User: The target is the N-acetylglucosamine-specific IIC component of a Spiroplasma PTS system, possibly just one domain of it.

Target sequence: MAESIVDIVKIDNILKVENCSTRLRLTVKNNKDGIEDKDLKALGIYGIKRLGDQGLQLIIGTDVEHVANEVQTLFLINEKNTNMNKKET

Starting minibinder: SEAEKIAELLMKLSDDEGVEILRRIVEEYPEEAREIIIEIFKKYLKKGGDPEKFMKILNMMVGIAFDKDPDDEELDRLLNEAERIYAEVKRQQ

Here is the predicted structure of the unmutated complex.
């Protein structure tokens, strides 16, 4: 699930990853472009809520912590690779 | 009490039937629904109901409601409060 969410939302679009007991809470650069509710719901997400232009909440259910940990891992790996590339150049 | 009767029904019903019950509560009592559903959840847990089943039913109902009114603050507060109760139950287990 986490990889599919990242494929839709795009890893470079993600600024912050959090969760509560049933919701994945993303802060993103843009919560609309290329992010279709139908594509997210096809993954088994119960509901989508957008907050302003940068808030994106996905109702995953009670297994959300595992999903959030995987998304956070992908986010941190991508951020470290980006920072290493900048320092080398 | 009415909340106890509904809690007992939710322990036995299918997920879709449970969603319909909660949806009707929100429709018929929009200003009181959060308090009513939270009371039902507390009674459900007291009777030994599965917290995972209740949260699934609630997530399904709220997800459907957000399709029609994504800015419904009372549904957001309901979900927040139910999540806090669920987290407390999980910590005790």
């Amino acid at each position: 699930m986490a990889e599919s969410i990242v494929d839709i939302v795009k890893i470079d679009n993600i600024l912050k990853v959090e969760n509560c007991s049933t919701r994945l809470r993303l802060t993103v650069k843009n919560n609309k472009d290329g992010i279709e509710d139908k594509d997210l719901k096809a993954l088994g997400i119960y509901g989508i809520k957008r907050l302003g232009d940068q808030g994106l909440q996905l109702i995953i259910g009670t297994d959300v912590e595992h999903v959030a940990n995987e998304v956070q891992t992908l986010f941190l790996i991508n951020e470290k690779n980006t920072n290493m590339n900048k320092k080398e150049t | 009490s009415e909340a106890e009767k509904i809690a007992e029904l939710l322990m036995k019903l299918s997920d879709d039937e449970g969603v319909e019950i909660l949806r009707r509560i929100v429709e018929e009592y929009p200003e009181e629904a959060r308090e009513i559903i939270i009371e039902i959840f507390k009674k459900y847990l007291k009777k030994g109901g599965d917290p995972e089943k209740f949260m699934k039913i609630l997530n399904m109902m709220v997800g459907i409601a957000f399709d029609k009114d994504p800015d419904d603050e009372e549904l957001d507060r309901l979900l927040n409060e139910a999540e806090r109760i669920y987290a407390e139950v999980k910590r005790q287990q």

Model: All structures and outcomes here come from computation, not from experiment.

User: What does the first step, Val62Ile+Phe66Ser+Asn80Met, do to target engagement?

Model: It probably weakens it, so the starting design remains the current lead. In that design, binder Val62 grazes target Ile59, Phe66 rests against target Lys49 and Ile59, and Asn80 hydrogen-bonds to target Arg23. Serine offers less surface and methionine cannot replace that bond, but the variant has no reliable pose and no single mutation can be blamed.

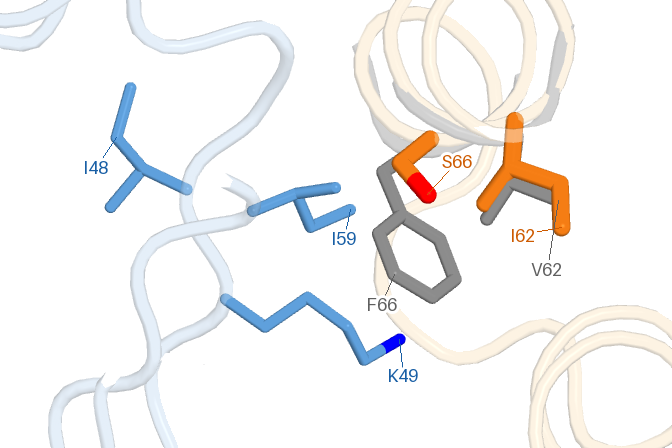
Phe66Ser and Val62Ile near target Ile48, Lys49 and Ile59, with old side chains gray, new ones orange and target residues blue. The close-ups each come from a single predicted structure, whose polar contacts are dashed; the text goes by what most predictions agree on, which may be fewer bonds.

User: Any binding benefit from Asn59Tyr+Phe66Asp+Leu79Tyr?

Model: None, it is a large predicted liability. In the fourth helix, binder Asn59 hydrogen-bonds to target Thr22 and nestles against Tyr46 and Ile59. In the fifth, Leu79 leans on target Arg23. Tyrosines may crowd these sites, and aspartate puts charge beside target Ile59, though the variant's placement is too uncertain to tell.

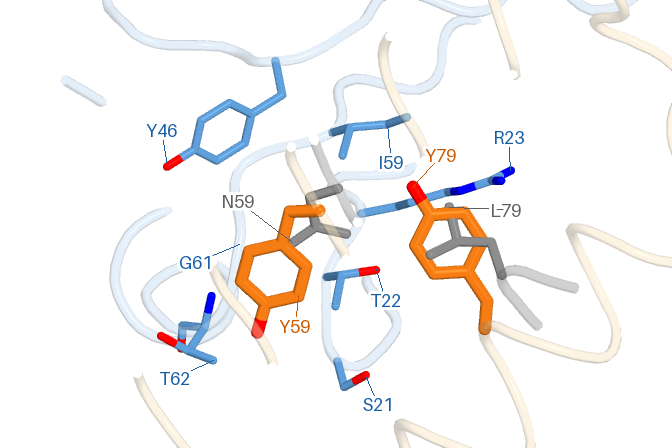
Asn59Tyr and Leu79Tyr near target Thr22, Arg23, Tyr46 and Ile59.

User: Would you keep Leu79Phe alone or drop it?

Model: Drop it; predicted binding suffers. Leucine lies against target Arg23, whereas the phenylalanine variant finds no convincing fit. A rigid ring may be too bulky here, which would also be consistent with the tyrosine variant.

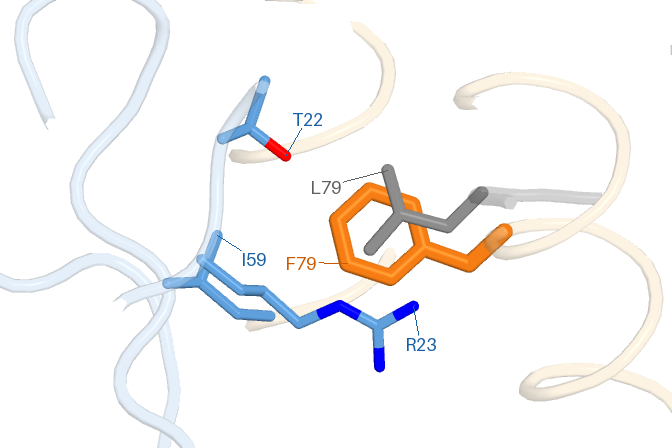
Leu79Phe beside target Thr22, Arg23 and Ile59.

User: I'm curious whether Phe66Leu leaves the target bound more firmly than the current lead does.

Model: Yes, more firmly in the model, and it becomes the current lead. Leucine keeps phenylalanine's contact with target Lys49 but loses the one with Ile59, and a backbone hydrogen bond between binder Glu83 and target Ser21 disappears. Those losses don't explain a gain; perhaps the smaller side chain settles more easily.

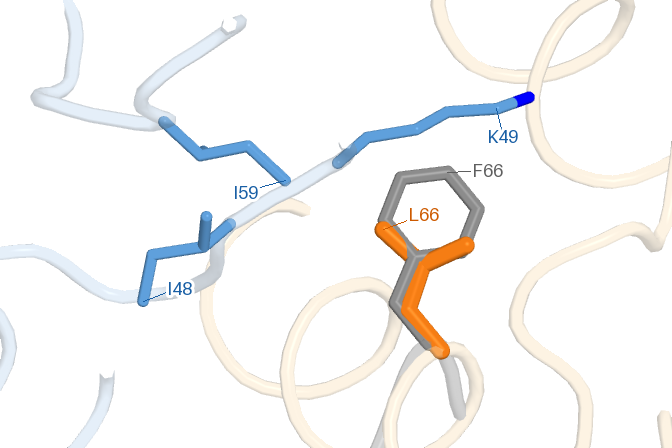
Phe66Leu beside target Ile48, Lys49 and Ile59.

User: What is the net effect of Leu66Ile on binding?

Model: Essentially none is predicted, so leucine stays. Both isomers touch target Lys49, whose long carbon stem can accommodate a nonpolar neighbor. The branching seems to matter little.

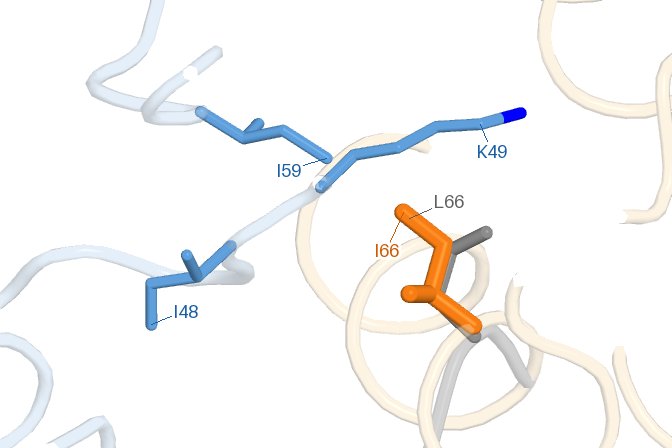
Leu66Ile beside target Ile48, Lys49 and Ile59.

User: Does Gly63Lys leave binding unchanged?

Model: No, predicted binding falls sharply. Binder Gly63, in the fourth helix, just brushes target Tyr46, Gly47 and Ile59. The lysine variant cannot be placed reliably. Glycine probably lets the helix approach the target's strands closely, leaving no room for a long, charged side chain.

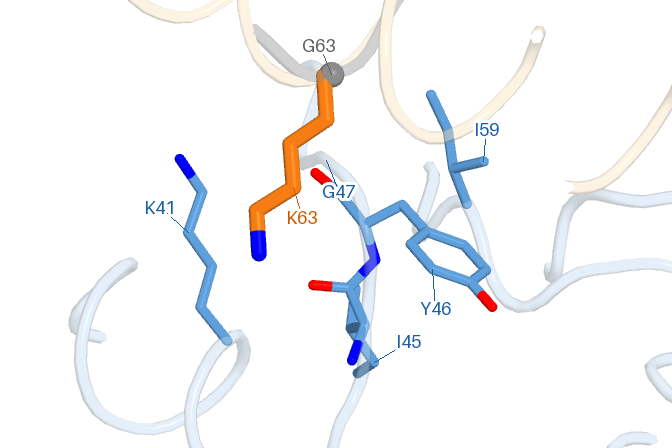
Gly63Lys, laid onto the earlier design's pose, near target Tyr46, Gly47 and Ile59.

User: What should I expect for engagement from Met60Ala+Leu66Val+Ala87Pro?

Model: Probably much weaker engagement, with no dependable pose. In the current lead, Met60 contacts target Tyr46, Leu66 contacts target Lys49, and Ala87 skims target Ser21. Two mutations shorten contacting side chains, and proline tends to disrupt a helix, here the fifth. Any of them could contribute.

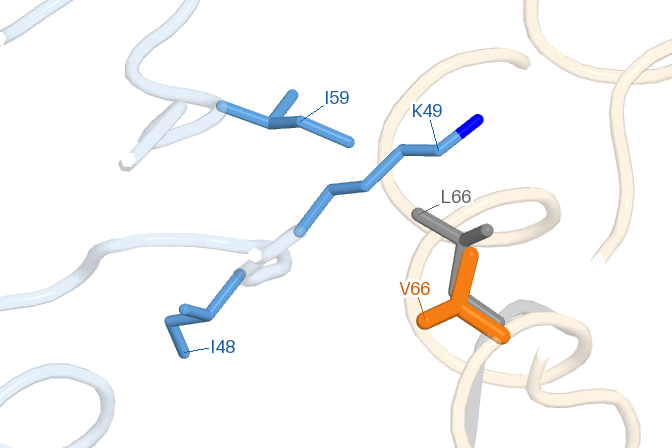
Leu66Val, laid onto the earlier design's pose, near target Ile48, Lys49 and Ile59.

User: Is there a benefit from Met60Phe?

Model: No, it is a predicted liability. Both side chains meet target Tyr46, so the contacts alone don't account for it. Flexible methionine may mold to the tyrosine ring better than a second ring can.

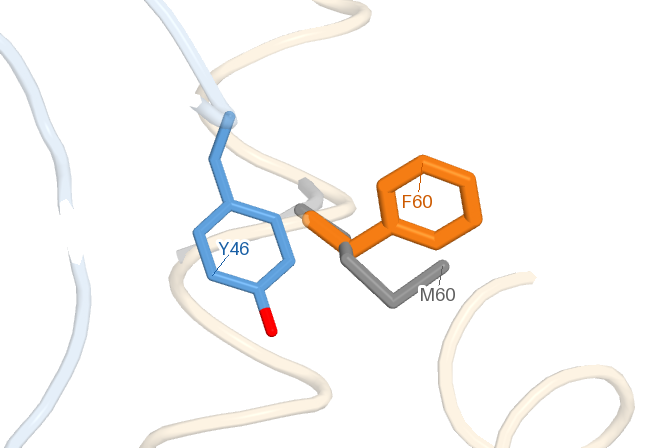
Met60Phe beside target Tyr46.

User: And Asn59Ser, keep or drop?

Model: Drop it, since modelled binding weakens. In the current lead, Asn59 touches target Thr22, Tyr46 and Ile59, though without its earlier hydrogen bond. Serine retains only Tyr46 and is probably too short to span the site.

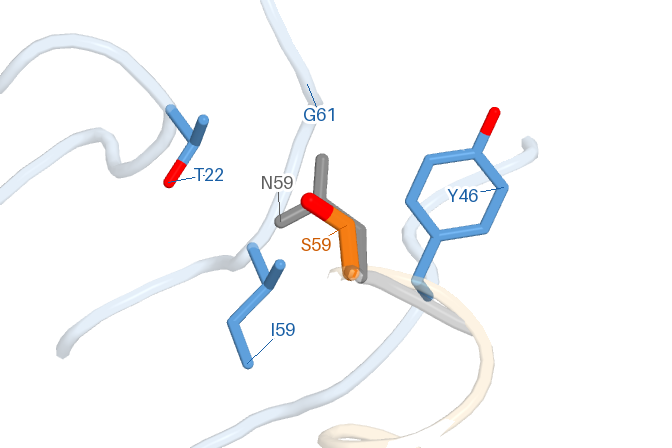
Asn59Ser among target Thr22, Tyr46, Ile59 and Gly61.

User: Would Met60Tyr+Leu66Ile+Tyr86Ile hold the target more firmly?

Model: No, far less firmly by prediction, and its docking is uncertain. The original residues contact target Tyr46, Lys49 and Thr62, respectively. Leu66Ile is neutral alone, so suspicion falls on the ring added at binder position 60, the ring removed at 86, or the combination.

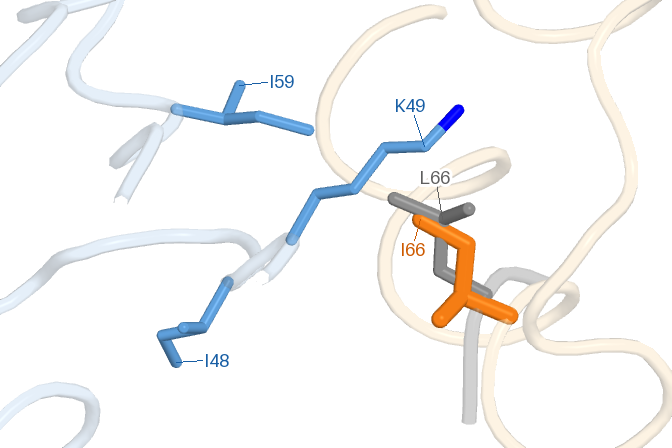
Leu66Ile, laid onto the earlier design's pose, near target Ile48, Lys49 and Ile59.

User: How does binding change overall with Asn59His?

Model: The prediction is a large net loss. Asparagine fits among target Thr22, Tyr46 and Ile59, while histidine yields no trustworthy arrangement. Both can form hydrogen bonds, so the ring's size and shape are the likelier problem.

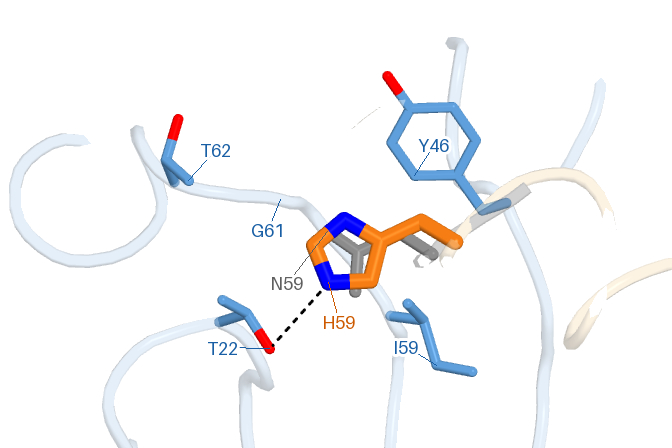
Asn59His among target Thr22, Tyr46, Ile59 and Thr62.

User: Does binding stay the same with Asn59Asp?

Model: Yes, about the same in the model, and asparagine stays. Aspartate keeps the contacts with target Thr22, Tyr46 and Ile59 and hydrogen-bonds to Thr22, while binder Glu83 loses its packing against that threonine. Aspartate is nearly asparagine's shape, suggesting that fit matters more than charge here.

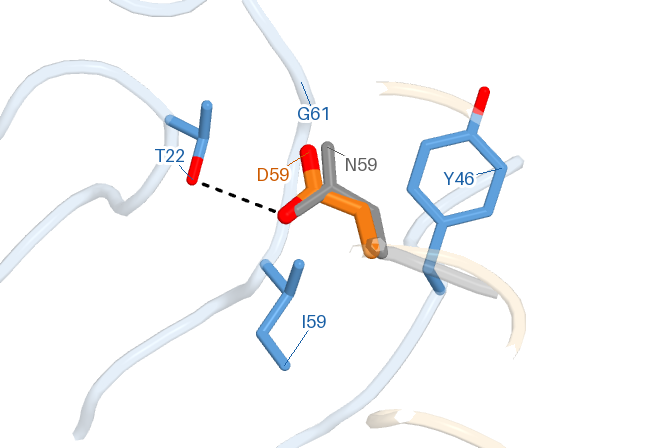
Asn59Asp among target Thr22, Tyr46, Ile59 and Gly61.

User: What is your prediction for Glu20Lys+Asp72Ser+Leu75Ala?

Model: Probably stronger engagement, and all three mutations enter the current lead. Binder Asp72, in the loop before the fifth helix, only grazes target Lys49, whereas Ser72 hydrogen-bonds to it through the backbone. Binder positions 20 and 75 make no lasting target contact before or after. The loop may sit better, but no mutation can be credited alone.

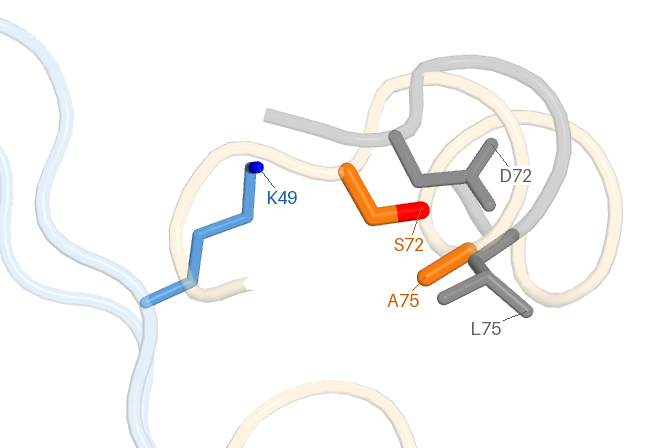
Asp72Ser and Leu75Ala near target Lys49.

User: Does Asp76Met bring any benefit?

Model: Yes, a predicted benefit, making this the current lead. Aspartate, in the fifth helix, forms a salt bridge with target Lys49; methionine instead lies against both Lys49 and Arg23. Covering their carbon stems may be worth more than an exposed charge pair. Elsewhere, binder Lys56 gains contact with target Tyr46 and Asn59 regains its hydrogen bond to target Thr22, while Ser72 loses its backbone bond.

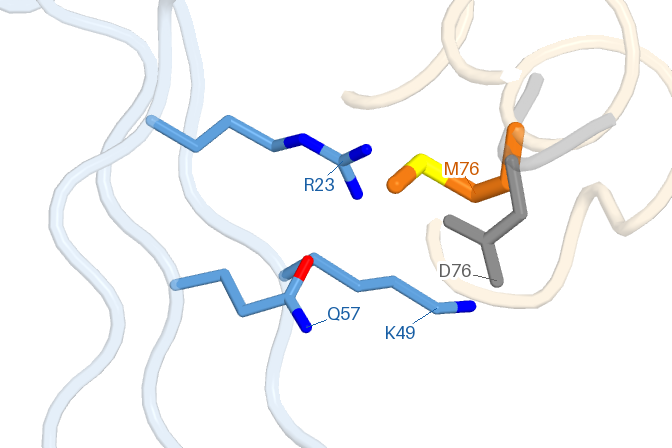
Asp76Met near target Arg23, Lys49 and Gln57.

User: Would you keep or drop Asn59Trp+Met76Glu+Tyr86Gln?

Model: Drop it; predicted binding suffers badly. Trp59 extends to target Gly61 but loses the hydrogen bond to Thr22. Glu76 forms a salt bridge with target Lys49 but leaves Arg23. Gln86 trades contact with target Ser21 and Thr62 for a hydrogen bond to Gly61's backbone.

Elsewhere, binder Leu66 reaches target Gly47 and Ile59, and binder Asp71 pairs with target Lys49. However, binder Glu52, Lys56 and Asn80 lose their respective contacts with target Thr62, Tyr46 and Arg23. The new contacts apparently don't compensate, though the individual effects are inseparable.

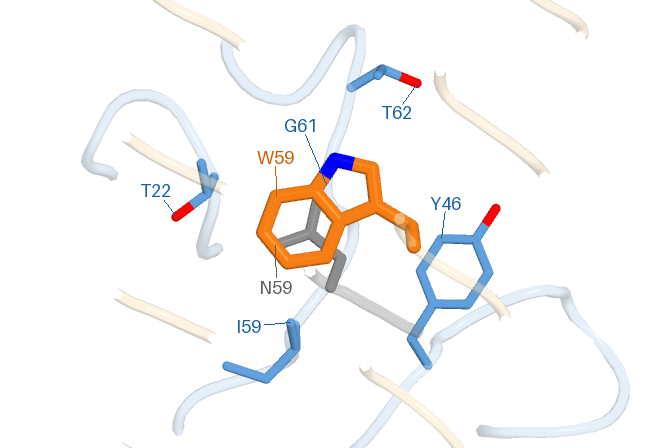
Asn59Trp among target Thr22, Tyr46, Ile59 and Gly61.

User: I wonder whether Glu83Met gives a firmer hold than the current lead.

Model: No, a much looser one is predicted, with no credible pose. From the fifth helix, Glu83 sits against target Ser21 and Thr22, hydrogen-bonds to Thr22's side chain and backbone, and forms a salt bridge with Arg23. Methionine has similar reach but no carboxylate, so it probably leaves that polar network unsatisfied.

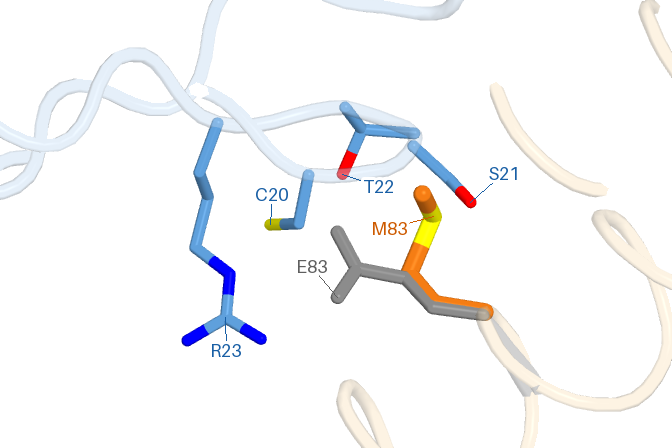
Glu83Met, laid onto the earlier design's pose, near target Ser21, Thr22 and Arg23.

User: What is the net effect of Pro70Lys?

Model: No real net effect is predicted, so proline stays. Either residue in this binder loop hydrogen-bonds to target Lys49 through the backbone, which may explain the tolerance. Binder Lys56 loses contact with target Tyr46 at little apparent cost.

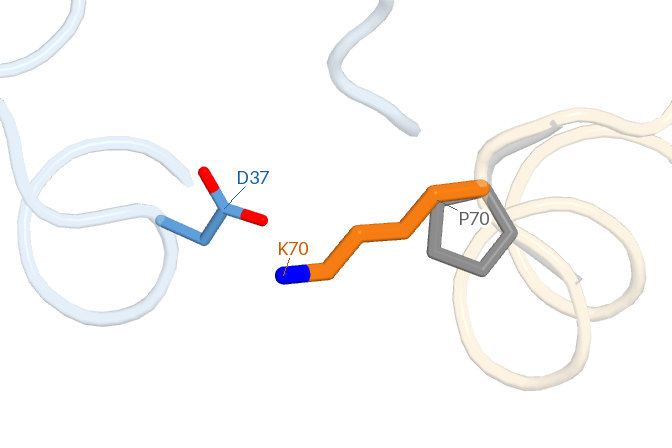
Pro70Lys with target Asp37.

User: Is binding unchanged by Met55Leu+Met60Tyr+Asp67Glu?

Model: No, predicted binding goes down, and the current lead stands. Binder positions 55 and 60 still touch target Thr62 and Tyr46, respectively. Glu67 keeps aspartate's salt bridge to target Lys41 and adds packing there, but binder Asn59 loses its hydrogen bond to target Thr22. That loss or the ring at 60, echoing Met60Phe, may be responsible; neither is isolated.

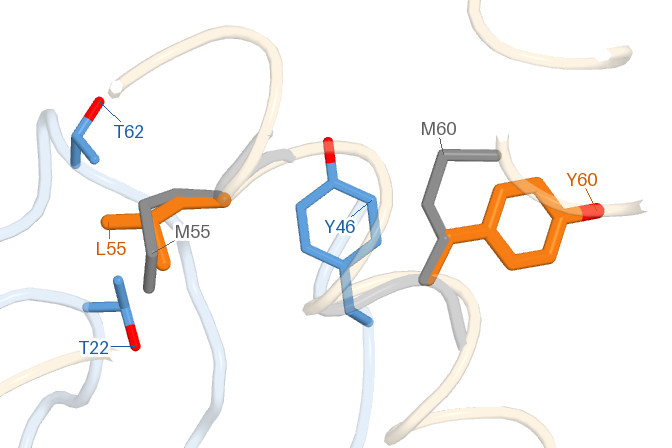
Met55Leu and Met60Tyr near target Thr22, Tyr46 and Thr62.

User: Which design is best overall, and what does this target want from a binder?

Model: The best carries Glu20Lys+Phe66Leu+Asp72Ser+Leu75Ala+Asp76Met. It is predicted to bind far better than the start, with a confidently modelled interface.

Final sequence: SEAEKIAELLMKLSDDEGVKILRRIVEEYPEEAREIIIEIFKKYLKKGGDPEKFMKILNMMVGIALDKDPDSEEAMRLLNEAERIYAEVKRQQ

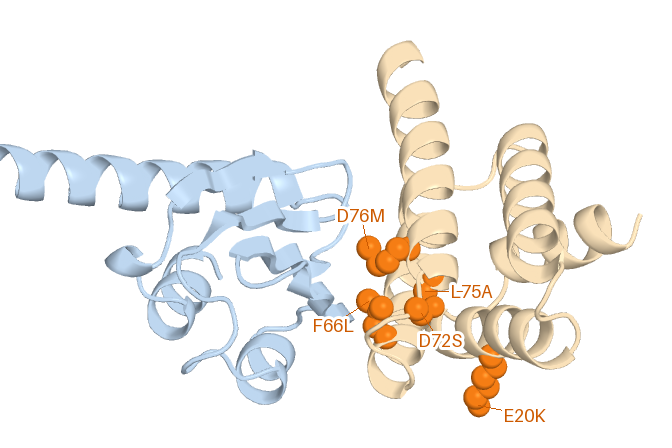
The whole final complex, with the target pale blue, the binder pale orange and side chains that differ from the start as orange spheres.

The predictions favor an interface carried by the binder's fourth and fifth helices. Glutamate at 83 anchors it to the target's Ser21, Thr22 and Arg23, supported by binder Asn80's hydrogen bond to Arg23. Binder position 59 needs the size and shape of asparagine or aspartate, and glycine at 63 appears to allow a close approach.

Around these, the predictions favor nonpolar side chains without rings: methionine at 60 against target Tyr46, methionine at 76 across target Arg23 and Lys49, and leucine at 79. Leucine or isoleucine suits 66, although it makes no steady contact in the final model. Binder Glu52, Met55 and Tyr86 flank target Thr62, and binder Asp67 pairs with target Lys41, but none of these is tested alone.

The changes to avoid, by these predictions, are rings at binder positions 59, 60 and 79, shortening 59 to serine, a long side chain at 63, and losing the carboxylate at 83.